# Fitting a minibinder's β-sheet to a phosphatase

The starting design was a 77-residue minibinder that laid a four-stranded sheet against a phosphatase from Thomasclavelia, or possibly one domain of it.

Target sequence: MKTIYLFLDVDGVLNNQKIIQETKKMQVIDEQNLINLNKLIKIIKKEDNCSIILNSSWQLVNENIDILKSYLNKYDLRIDDYLKIDNQKNKGELIIEYCNKHQISSLDILVIDDGMIREIKDRLIKCDFNHGFTEVELQKAIKLLKM

Starting binder: MIKAKDFEKVVFKFVDDIEILESFDYKKEFLAKEDSDIEPLIDYLKNEDDLVFTVVHYTDDDGEKWWLIKVFFGEEE

Structure prediction before any mutation:
């Protein structure tokens, strides 16, 4: 049983442009996006362990992390680690650095983000900021796990 | 309404020393040094229709203090 490392963004993944504009709040979670993420994690956990590594500026603000944790707790999900934010490095560099430090194979990661991350493009599930992590992205992630 | 592509030029008119964390056509996220005079930028952001933004304090691992600024751009009608 291996571990799948899920590098998870929040803005444009667990929320989206529609809910942000409807609420006029940035610290908001779209529960449907989260339901779809939970479905993915349950599929992973049928055969493997899953480690959630947060890669979001939400982690820089304690109030935001508390909000996120309260939503995740509804589904018995927790953040297992945080990718260190470094303004001198892009997200791809930070992910590769984390994998090298922990001796994680690139085949054992998934990255869910609304931005293009060229260095790990083969493991990236790129979300549309307008909708976040939908059923479409869920199916893409499932296909990627089978490869 | 200001478009995301022109936004960075506008920010640099108000604040000289920023660090870009994310820059997309639909969102911008950056750090400004704590001692920066960001009030003119905040006033500008408040007057732009369809922007949703936050400004919060952030202290990095070295103890340096920053303004963390996030801006989400609405779609143009």
């Amino acid at each position: 049983m291996k571990t799948i490392y899920l590098f998870l963004d929040v803005d444009g993944v667990l929320n989206n442009q529609k809910i942000i504009q409807e609420t006029k709040k940035m610290q908001v979670i779209d529960e449907q996006n989260l339901i779809n993420l939970n479905k993915l994690i349950k599929i992973i956990k049928k055969e493997d362990n899953c480690s959630i590594i947060l890669n979001s500026s939400w982690q820089l603000v304690n109030e935001n992390i508390d909000i996120l944790k309260s939503y995740l707790n509804k589904y018995d999900l927790r953040i297992d680690d945080y990718l260190k934010i470094d303004n001198q490095k892009n997200k791809g560099e930070l992910i590769i650095e984390y994998c090298n430090k922990h001796q994680i194979s690139s085949l054992d990661i998934l990255v869910i983000d609304d931005g293009m991350i060229r260095e790990i493009k083969d493991r990236l599930i790129k979300c549309d900021f307008n909708h976040g992590f939908t059923e479409v992205e869920l199916q893409k992630a499932i296909k990627l796990l089978k490869m | 309404m200001i478009k995301a592509k022109d936004f960075e030029k506008v920010v640099f008119k108000f604040v000289d020393d920023i660090e870009i964390l994310e820059s997309f056509d639909y969102k911008k996220e950056f750090l400004a040094k704590e001692d920066s005079d960001i009030e003119p930028l905040i006033d500008y952001l408040k007057n732009e229709d369809d922007l949703v933004f936050t400004v919060v304090h952030y202290t990095d691992d070295d103890g340096e203090k920053w303004w963390l600024i996030k801006v989400f751009f609405g779609e143009e009608e």

The binder's Val52 and Phe72 sat against a hydrophobic patch formed by the target's Ile20 and Met26. Binder Tyr26, Lys27 and Lys70 engaged an acidic region around target Asp11 and Asp114, while binder Tyr58 and Leu68 rested on target Leu60.

No binder here was made or tested, and all structures and binding effects are predictions. Each mutant was built on, and compared with, the best design so far, called the template.

## The face of the sheet

With E29Y and L68N, the binder was expected to bind less tightly. In the template, Glu29 hydrogen-bonded to the target's Ser57 and Leu68 covered its Leu60. The mutant could not be placed reliably, so its contacts were unknown, though a polar asparagine would seem a poor partner for leucine.

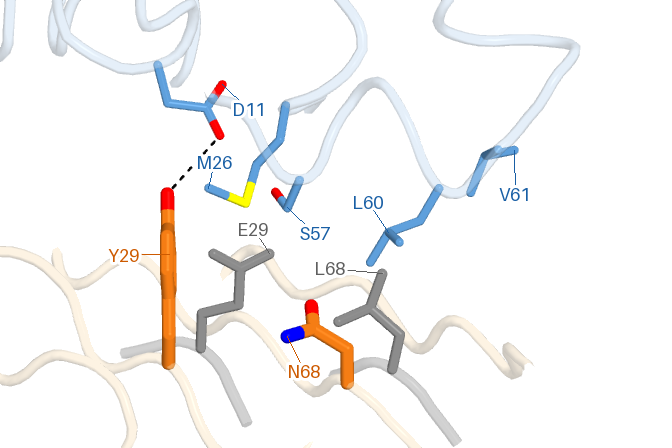
E29Y and L68N near target Ser57 and Leu60, with old side chains gray, new ones orange and target residues blue. These views use one predicted model apiece and draw its polar contacts as dashes; the discussion ignores those that don't recur across predictions.

V52A and F72L, compared with the template, produced looser predicted binding. Both swaps shrank side chains that had lain on the target's Ile20 and Met26. Lost hydrophobic contact was a plausible cause, but here too the binding position was uncertain.

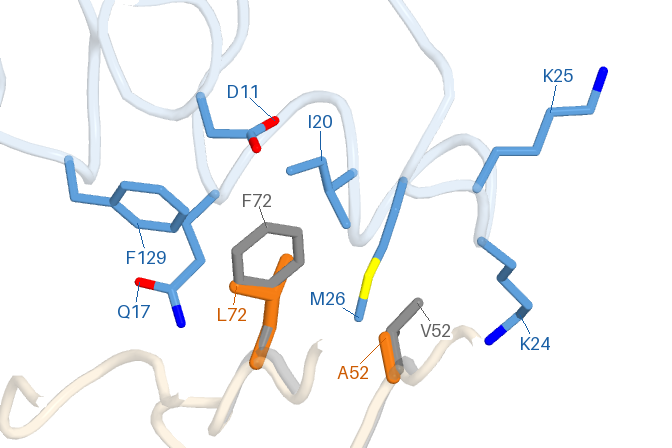
V52A and F72L beside target Ile20, Met26 and Phe129.

Adding V52M and E75R was predicted to make binding tighter, and this mutant became the template. Like valine, Met52 touched the target's Ile20, Lys24, Lys25 and Met26, but its longer, flexible chain may have fitted them more closely. Arg75 leaned on target Asn130, where glutamate had made a hydrogen bond. Neither swap was tried alone.

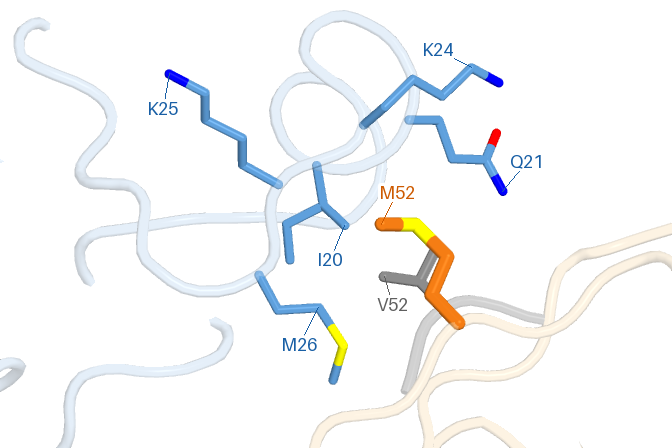
V52M among target Ile20, Lys24, Lys25 and Met26.

## The rim and its loops

For E22F, F24E and R75E, predicted binding was lower. Phe22 gave up a salt bridge to the target's Lys91 and settled on its Gly115, which the binder's residue 24 no longer covered. Glu75 only grazed target Gln17 and Asn130. These losses apparently outweighed both a new contact between binder Leu31 and target Asn87 and the removal of Glu22's charge from beside target Asp9 and Asp113.

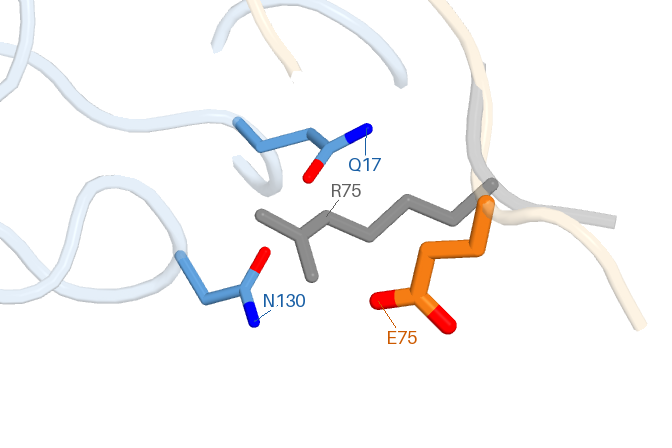
R75E near target Gln17 and Asn130.

V56Q and R75N likely favored complex formation, according to the prediction, and both were kept. Gln56 preserved valine's contact with the target's Val61 and reached far enough to hydrogen-bond to its Asn64. Asn75 hydrogen-bonded to target Asn130. Amides can both donate and accept such bonds, which may have suited these asparagines.

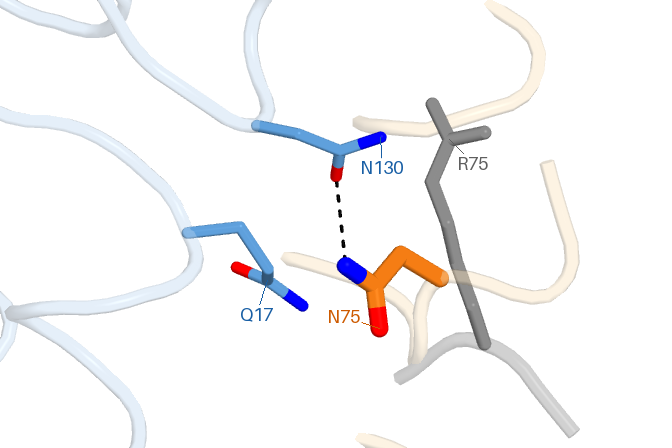
R75N beside target Gln17 and Asn130.

## Around the hydrophobic patch

With Y26N, F53L and F72W, the binder was expected to bind far less tightly. Tyr26 had hydrogen-bonded to the target's Asp114, including its backbone, and lain against its Phe129; the shorter asparagine merely brushed Phe129. Trp72 lost target Ile20, and binder Phe73 lost its backbone hydrogen bond to target Gln17. Residue 53 hardly met the target in either form.

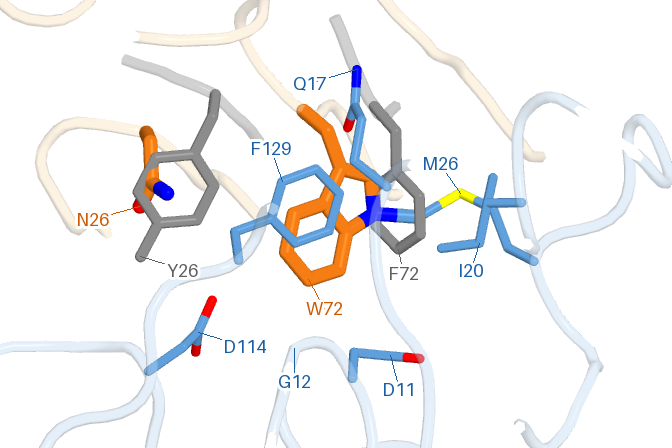
Y26N and F72W with target Ile20, Met26, Asp114 and Phe129.

M52G, F53R and F72L produced looser computed binding than the template. Lacking a side chain, Gly52 all but left the hydrophobic patch, while Leu72 held the target's Ile20 and Phe129 but lost its Met26. Arg53 stayed peripheral. Nearby contacts rearranged, with binder Leu51 reaching target Gln21, but evidently did not compensate.

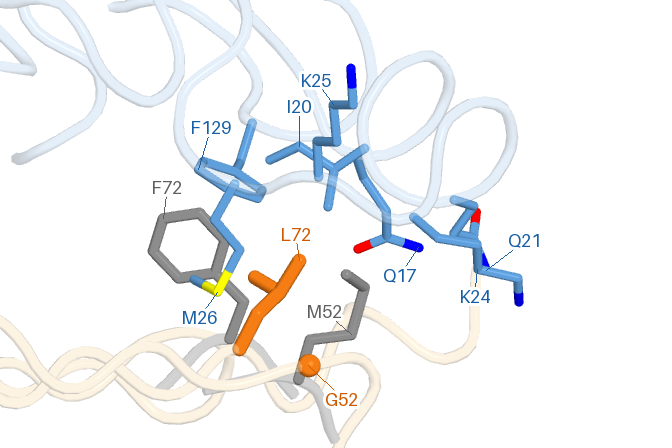
M52G and F72L facing target Ile20, Met26 and Phe129.

## Edge positions and the acidic region

Adding Y58M and G74Y was predicted to make little difference, so the template stood. Met58 took over tyrosine's contact with the target's Leu60, and Tyr74 reached its Gln21, which glycine had not. A salt bridge from binder Asp61 to target Lys84 disappeared, so gains and losses may have cancelled.

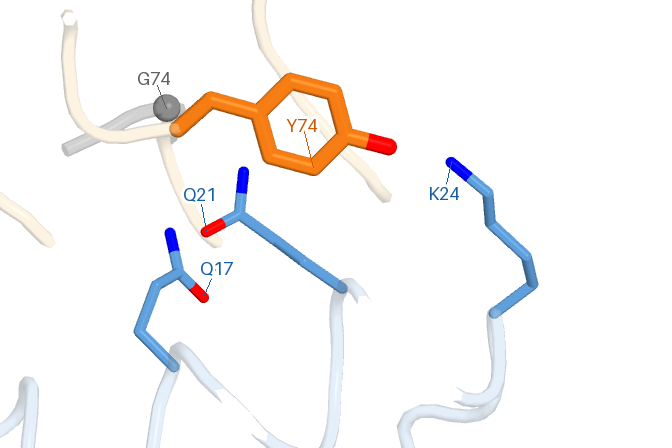
G74Y near target Gln17, Gln21 and Lys24.

For E29H and G74L, modelled binding was lower. His29 retained the hydrogen bond to the target's Ser57 and also pressed against its Asp11, while Leu74 reached target Gln21. The contacts did not explain the decline, although a ring may have crowded the space by Asp11.

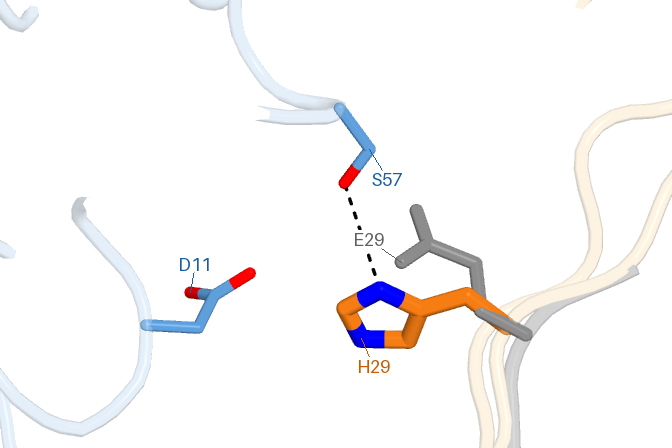
E29H between target Asp11 and Ser57.

K27R, Y58F and G74L were predicted to favor complex formation, and all three entered the template. Lys27 had formed a salt bridge with the target's Asp114 and a hydrogen bond to its Asp11 backbone. Arginine, with its broad charged group, bridged target Asp9 and Asp114 and lay against Phe129. Phe58 covered target Val61 as well as Leu60, and Leu74 again met target Gln21. Since G74L appeared in both this mutant and the previous one, its partner swaps probably decided the difference.

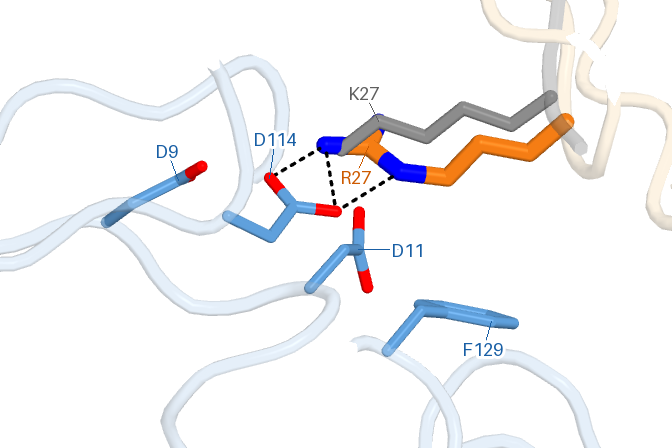
K27R among target Asp9, Asp11, Asp114 and Phe129.

With F24Y and Y26W, the binder was expected to bind about as tightly as before. Tyr24 added a hydrogen bond to the target's Asp113. Trp26 kept a hydrogen bond to target Asp114 and spread onto Asp11 and Gly12, but lost the bond to the Asp114 backbone. Binder Arg27 left target Phe129 and came near the like-charged Lys91, perhaps offsetting the gains.

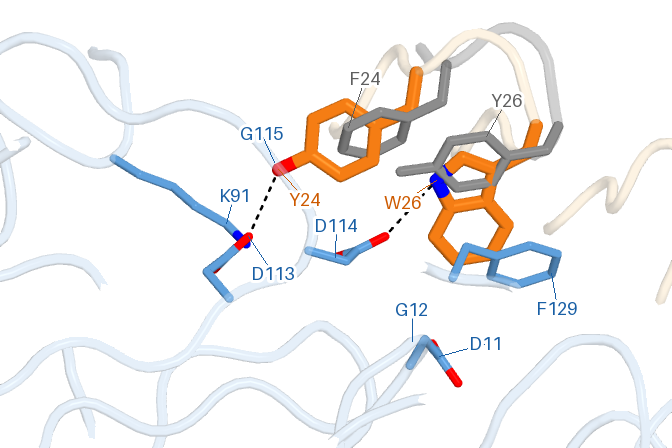
F24Y and Y26W around target Asp113, Asp114, Gly115 and Phe129.

E22I and E29F produced looser predicted binding than the template. Ile22 could not replace the salt bridge to the target's Lys91. Phe29 removed a negative charge from beside target Asp11, but also forfeited the hydrogen bond to target Ser57. Hydrophobic side chains seemed ill suited to these polar partners.

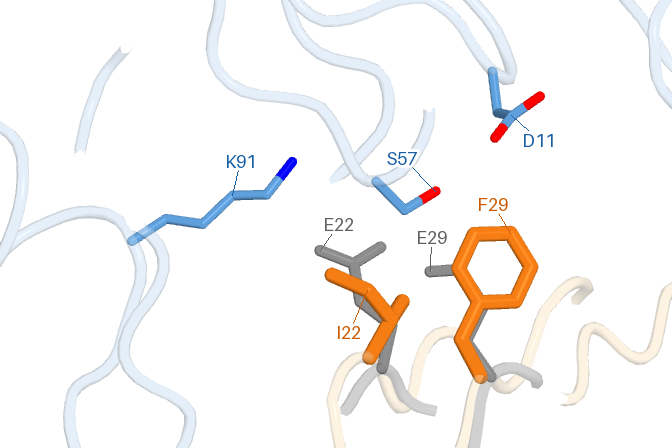
E22I and E29F with target Asp11, Ser57 and Lys91.

Adding E29R and F53L was predicted to make binding much weaker. The contacts did not account for this: Arg29 kept the hydrogen bond to the target's Ser57 and turned a repulsion with its Asp11 into a salt bridge. Arginine may have been too bulky there. Alternatively, since both steep declines so far included F53L, Phe53 may have supported the binder's own fold despite scarcely reaching target Met26.

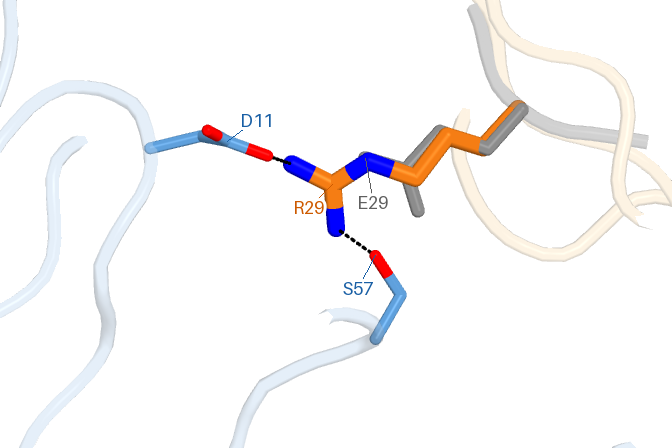
E29R beside target Asp11 and Ser57.

## Strands 3 and 4

For T54S and F72M, predicted binding was higher, and the pair was carried forward. Ser54 stayed on the target's Met26 and gained a hydrogen bond to its Gln27. Met72 kept phenylalanine's contacts with target Ile20, Met26 and Phe129 and added Gln17, while binder Met52 extended to target Gln21. Long and flexible, methionine may have followed this surface better than the leucine or tryptophan tried earlier, though Ser54 could share the credit.

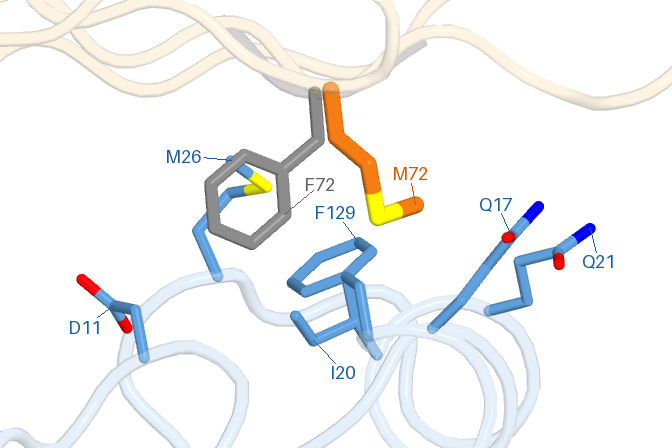
F72M against target Gln17, Ile20, Met26 and Phe129.

## Strand 1 and the outer contacts

F24Y and N75G likely left complex formation unaffected, by the prediction. Tyr24 rested on the target's Gly115 as phenylalanine had, with no hydrogen bond from its hydroxyl this time. Asn75 by now only skimmed target Gln17, so glycine had little contact to lose.

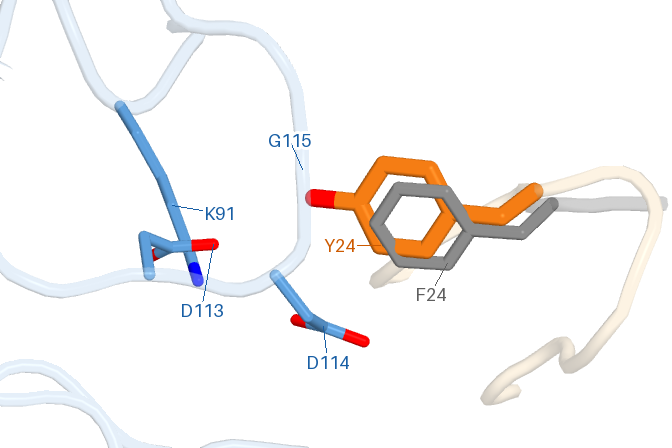
F24Y near target Asp113, Asp114 and Gly115.

With F12K and E19Q, the binder was expected to bind about as tightly as the template. Residue 12, on the binder's helix, had no lasting contact with the target either way. Gln19 hydrogen-bonded to target Asn87 just as glutamate had, suggesting that the charge was dispensable.

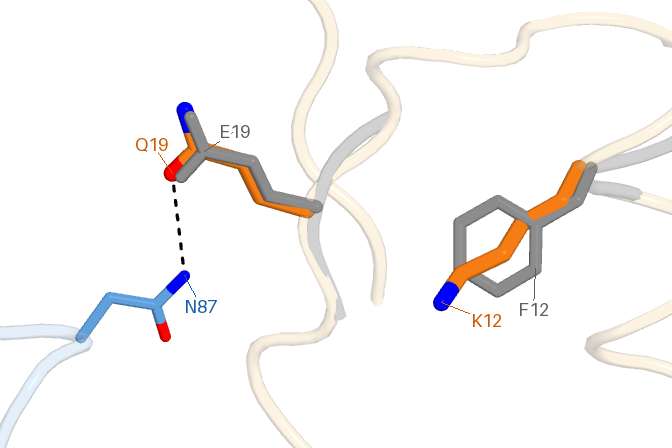
F12K and E19Q, shown with target Asn87.

F24Y and Y26W, repeated on the newer template, produced roughly equivalent predicted binding. Tyr24 stayed on the target's Gly115. Trp26 reached that glycine too and still held target Asp114 and Phe129, but again lacked the backbone hydrogen bond. Binder Arg27 once more approached target Lys91, and the larger ring brought no evident net benefit.

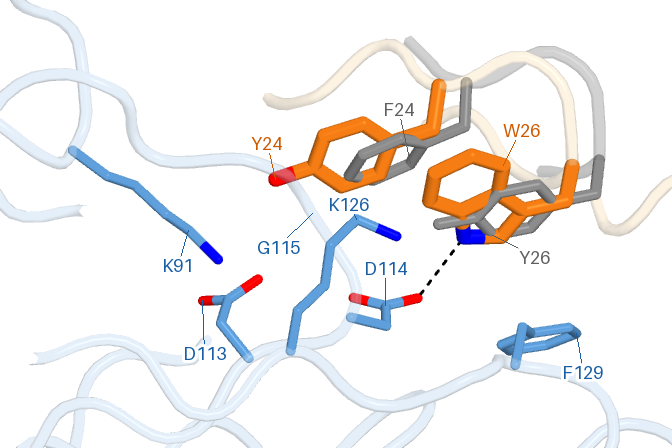
F24Y and Y26W beside target Asp114, Gly115 and Phe129.

Adding E19Q and F24Y was predicted to leave binding much the same. The hydrogen bond to the target's Asn87 and the ring contact with its Gly115 both survived, as they had when these conservative swaps appeared in separate mutants.

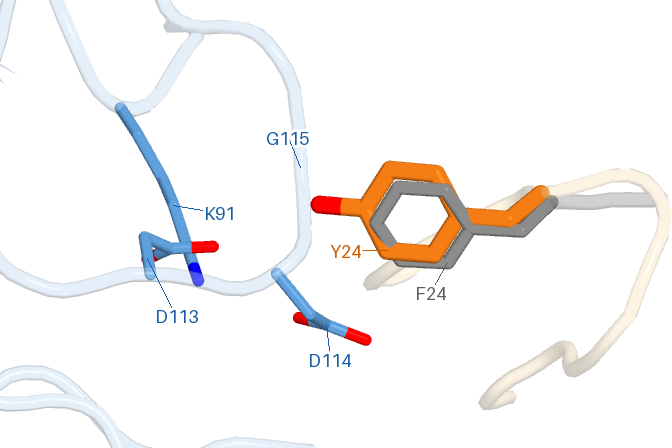
F24Y with target Lys91, Asp113 and Gly115.

For Q56Y and N75T, computed binding was about steady. Tyr56 lay on the target's Val61 and Asn64 but gave up glutamine's hydrogen bond to Asn64. Thr75 settled against target Gln17, and binder Phe73 regained its backbone bond to that residue. However, binder Ser54 and Lys70 lost their hydrogen bonds to target Gln27 and Ser57, so the exchange appeared even and the template was unchanged.

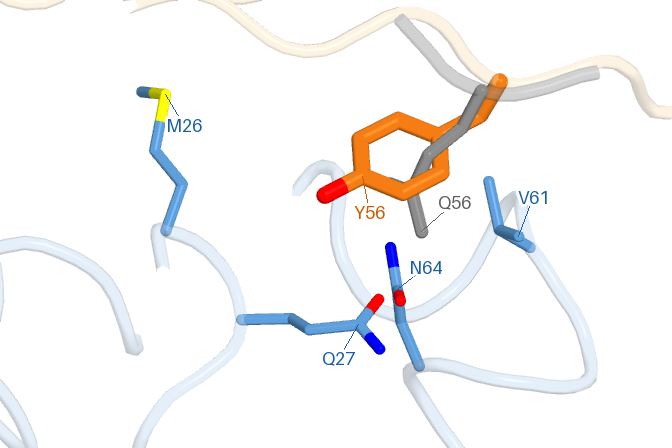
Q56Y among target Gln27, Val61 and Asn64.

## The interface as a whole

The best design was the template formed by adding T54S and F72M. Relative to the start it carried K27R, V52M, T54S, V56Q, Y58F, F72M, G74L and E75N. It was predicted to bind far better, with a confidently modelled interface.

Final binder: MIKAKDFEKVVFKFVDDIEILESFDYRKEFLAKEDSDIEPLIDYLKNEDDLMFSVQHFTDDDGEKWWLIKVMFLNEE

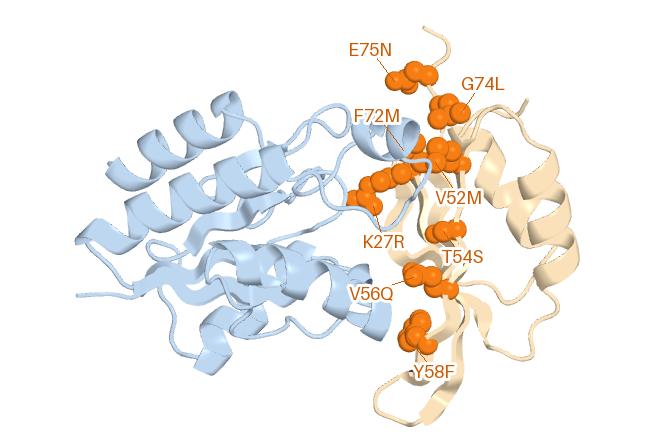
The final complex, with the target pale blue, the binder pale orange and side chains that differ from the start as orange spheres.

Because swaps always came in groups, preferences at single positions remained inferences. The predictions favored long, flexible hydrophobic side chains over the target's Ile20 and Met26, supplied by methionine at binder positions 52 and 72. Phenylalanine at binder position 58 suited target Leu60 and Val61, and leucine at 74 covered target Gln21.

Around the target's aspartates, the predictions favored binder Arg27 for Asp9 and Asp114, binder Lys70 for Asp11, and a hydrogen-bonding aromatic at binder position 26 for Asp114 and Phe129. A phenylalanine or tyrosine at binder position 24 covered target Gly115. Polar partners completed the interface: binder Glu22 for target Lys91, Glu29 for target Ser57, Ser54 for target Gln27 and Gln56 for target Asn64. Binder positions 12, 19 and 75 appeared tolerant of the swaps tried.

The predictions argued against shrinking binder residues 26 or 52, placing leucine or tryptophan at 72, removing the charge at 22, or replacing Phe53. They also disfavored every mutant with a bulkier residue in place of binder Glu29, even the one that offered the target's Asp11 a salt bridge.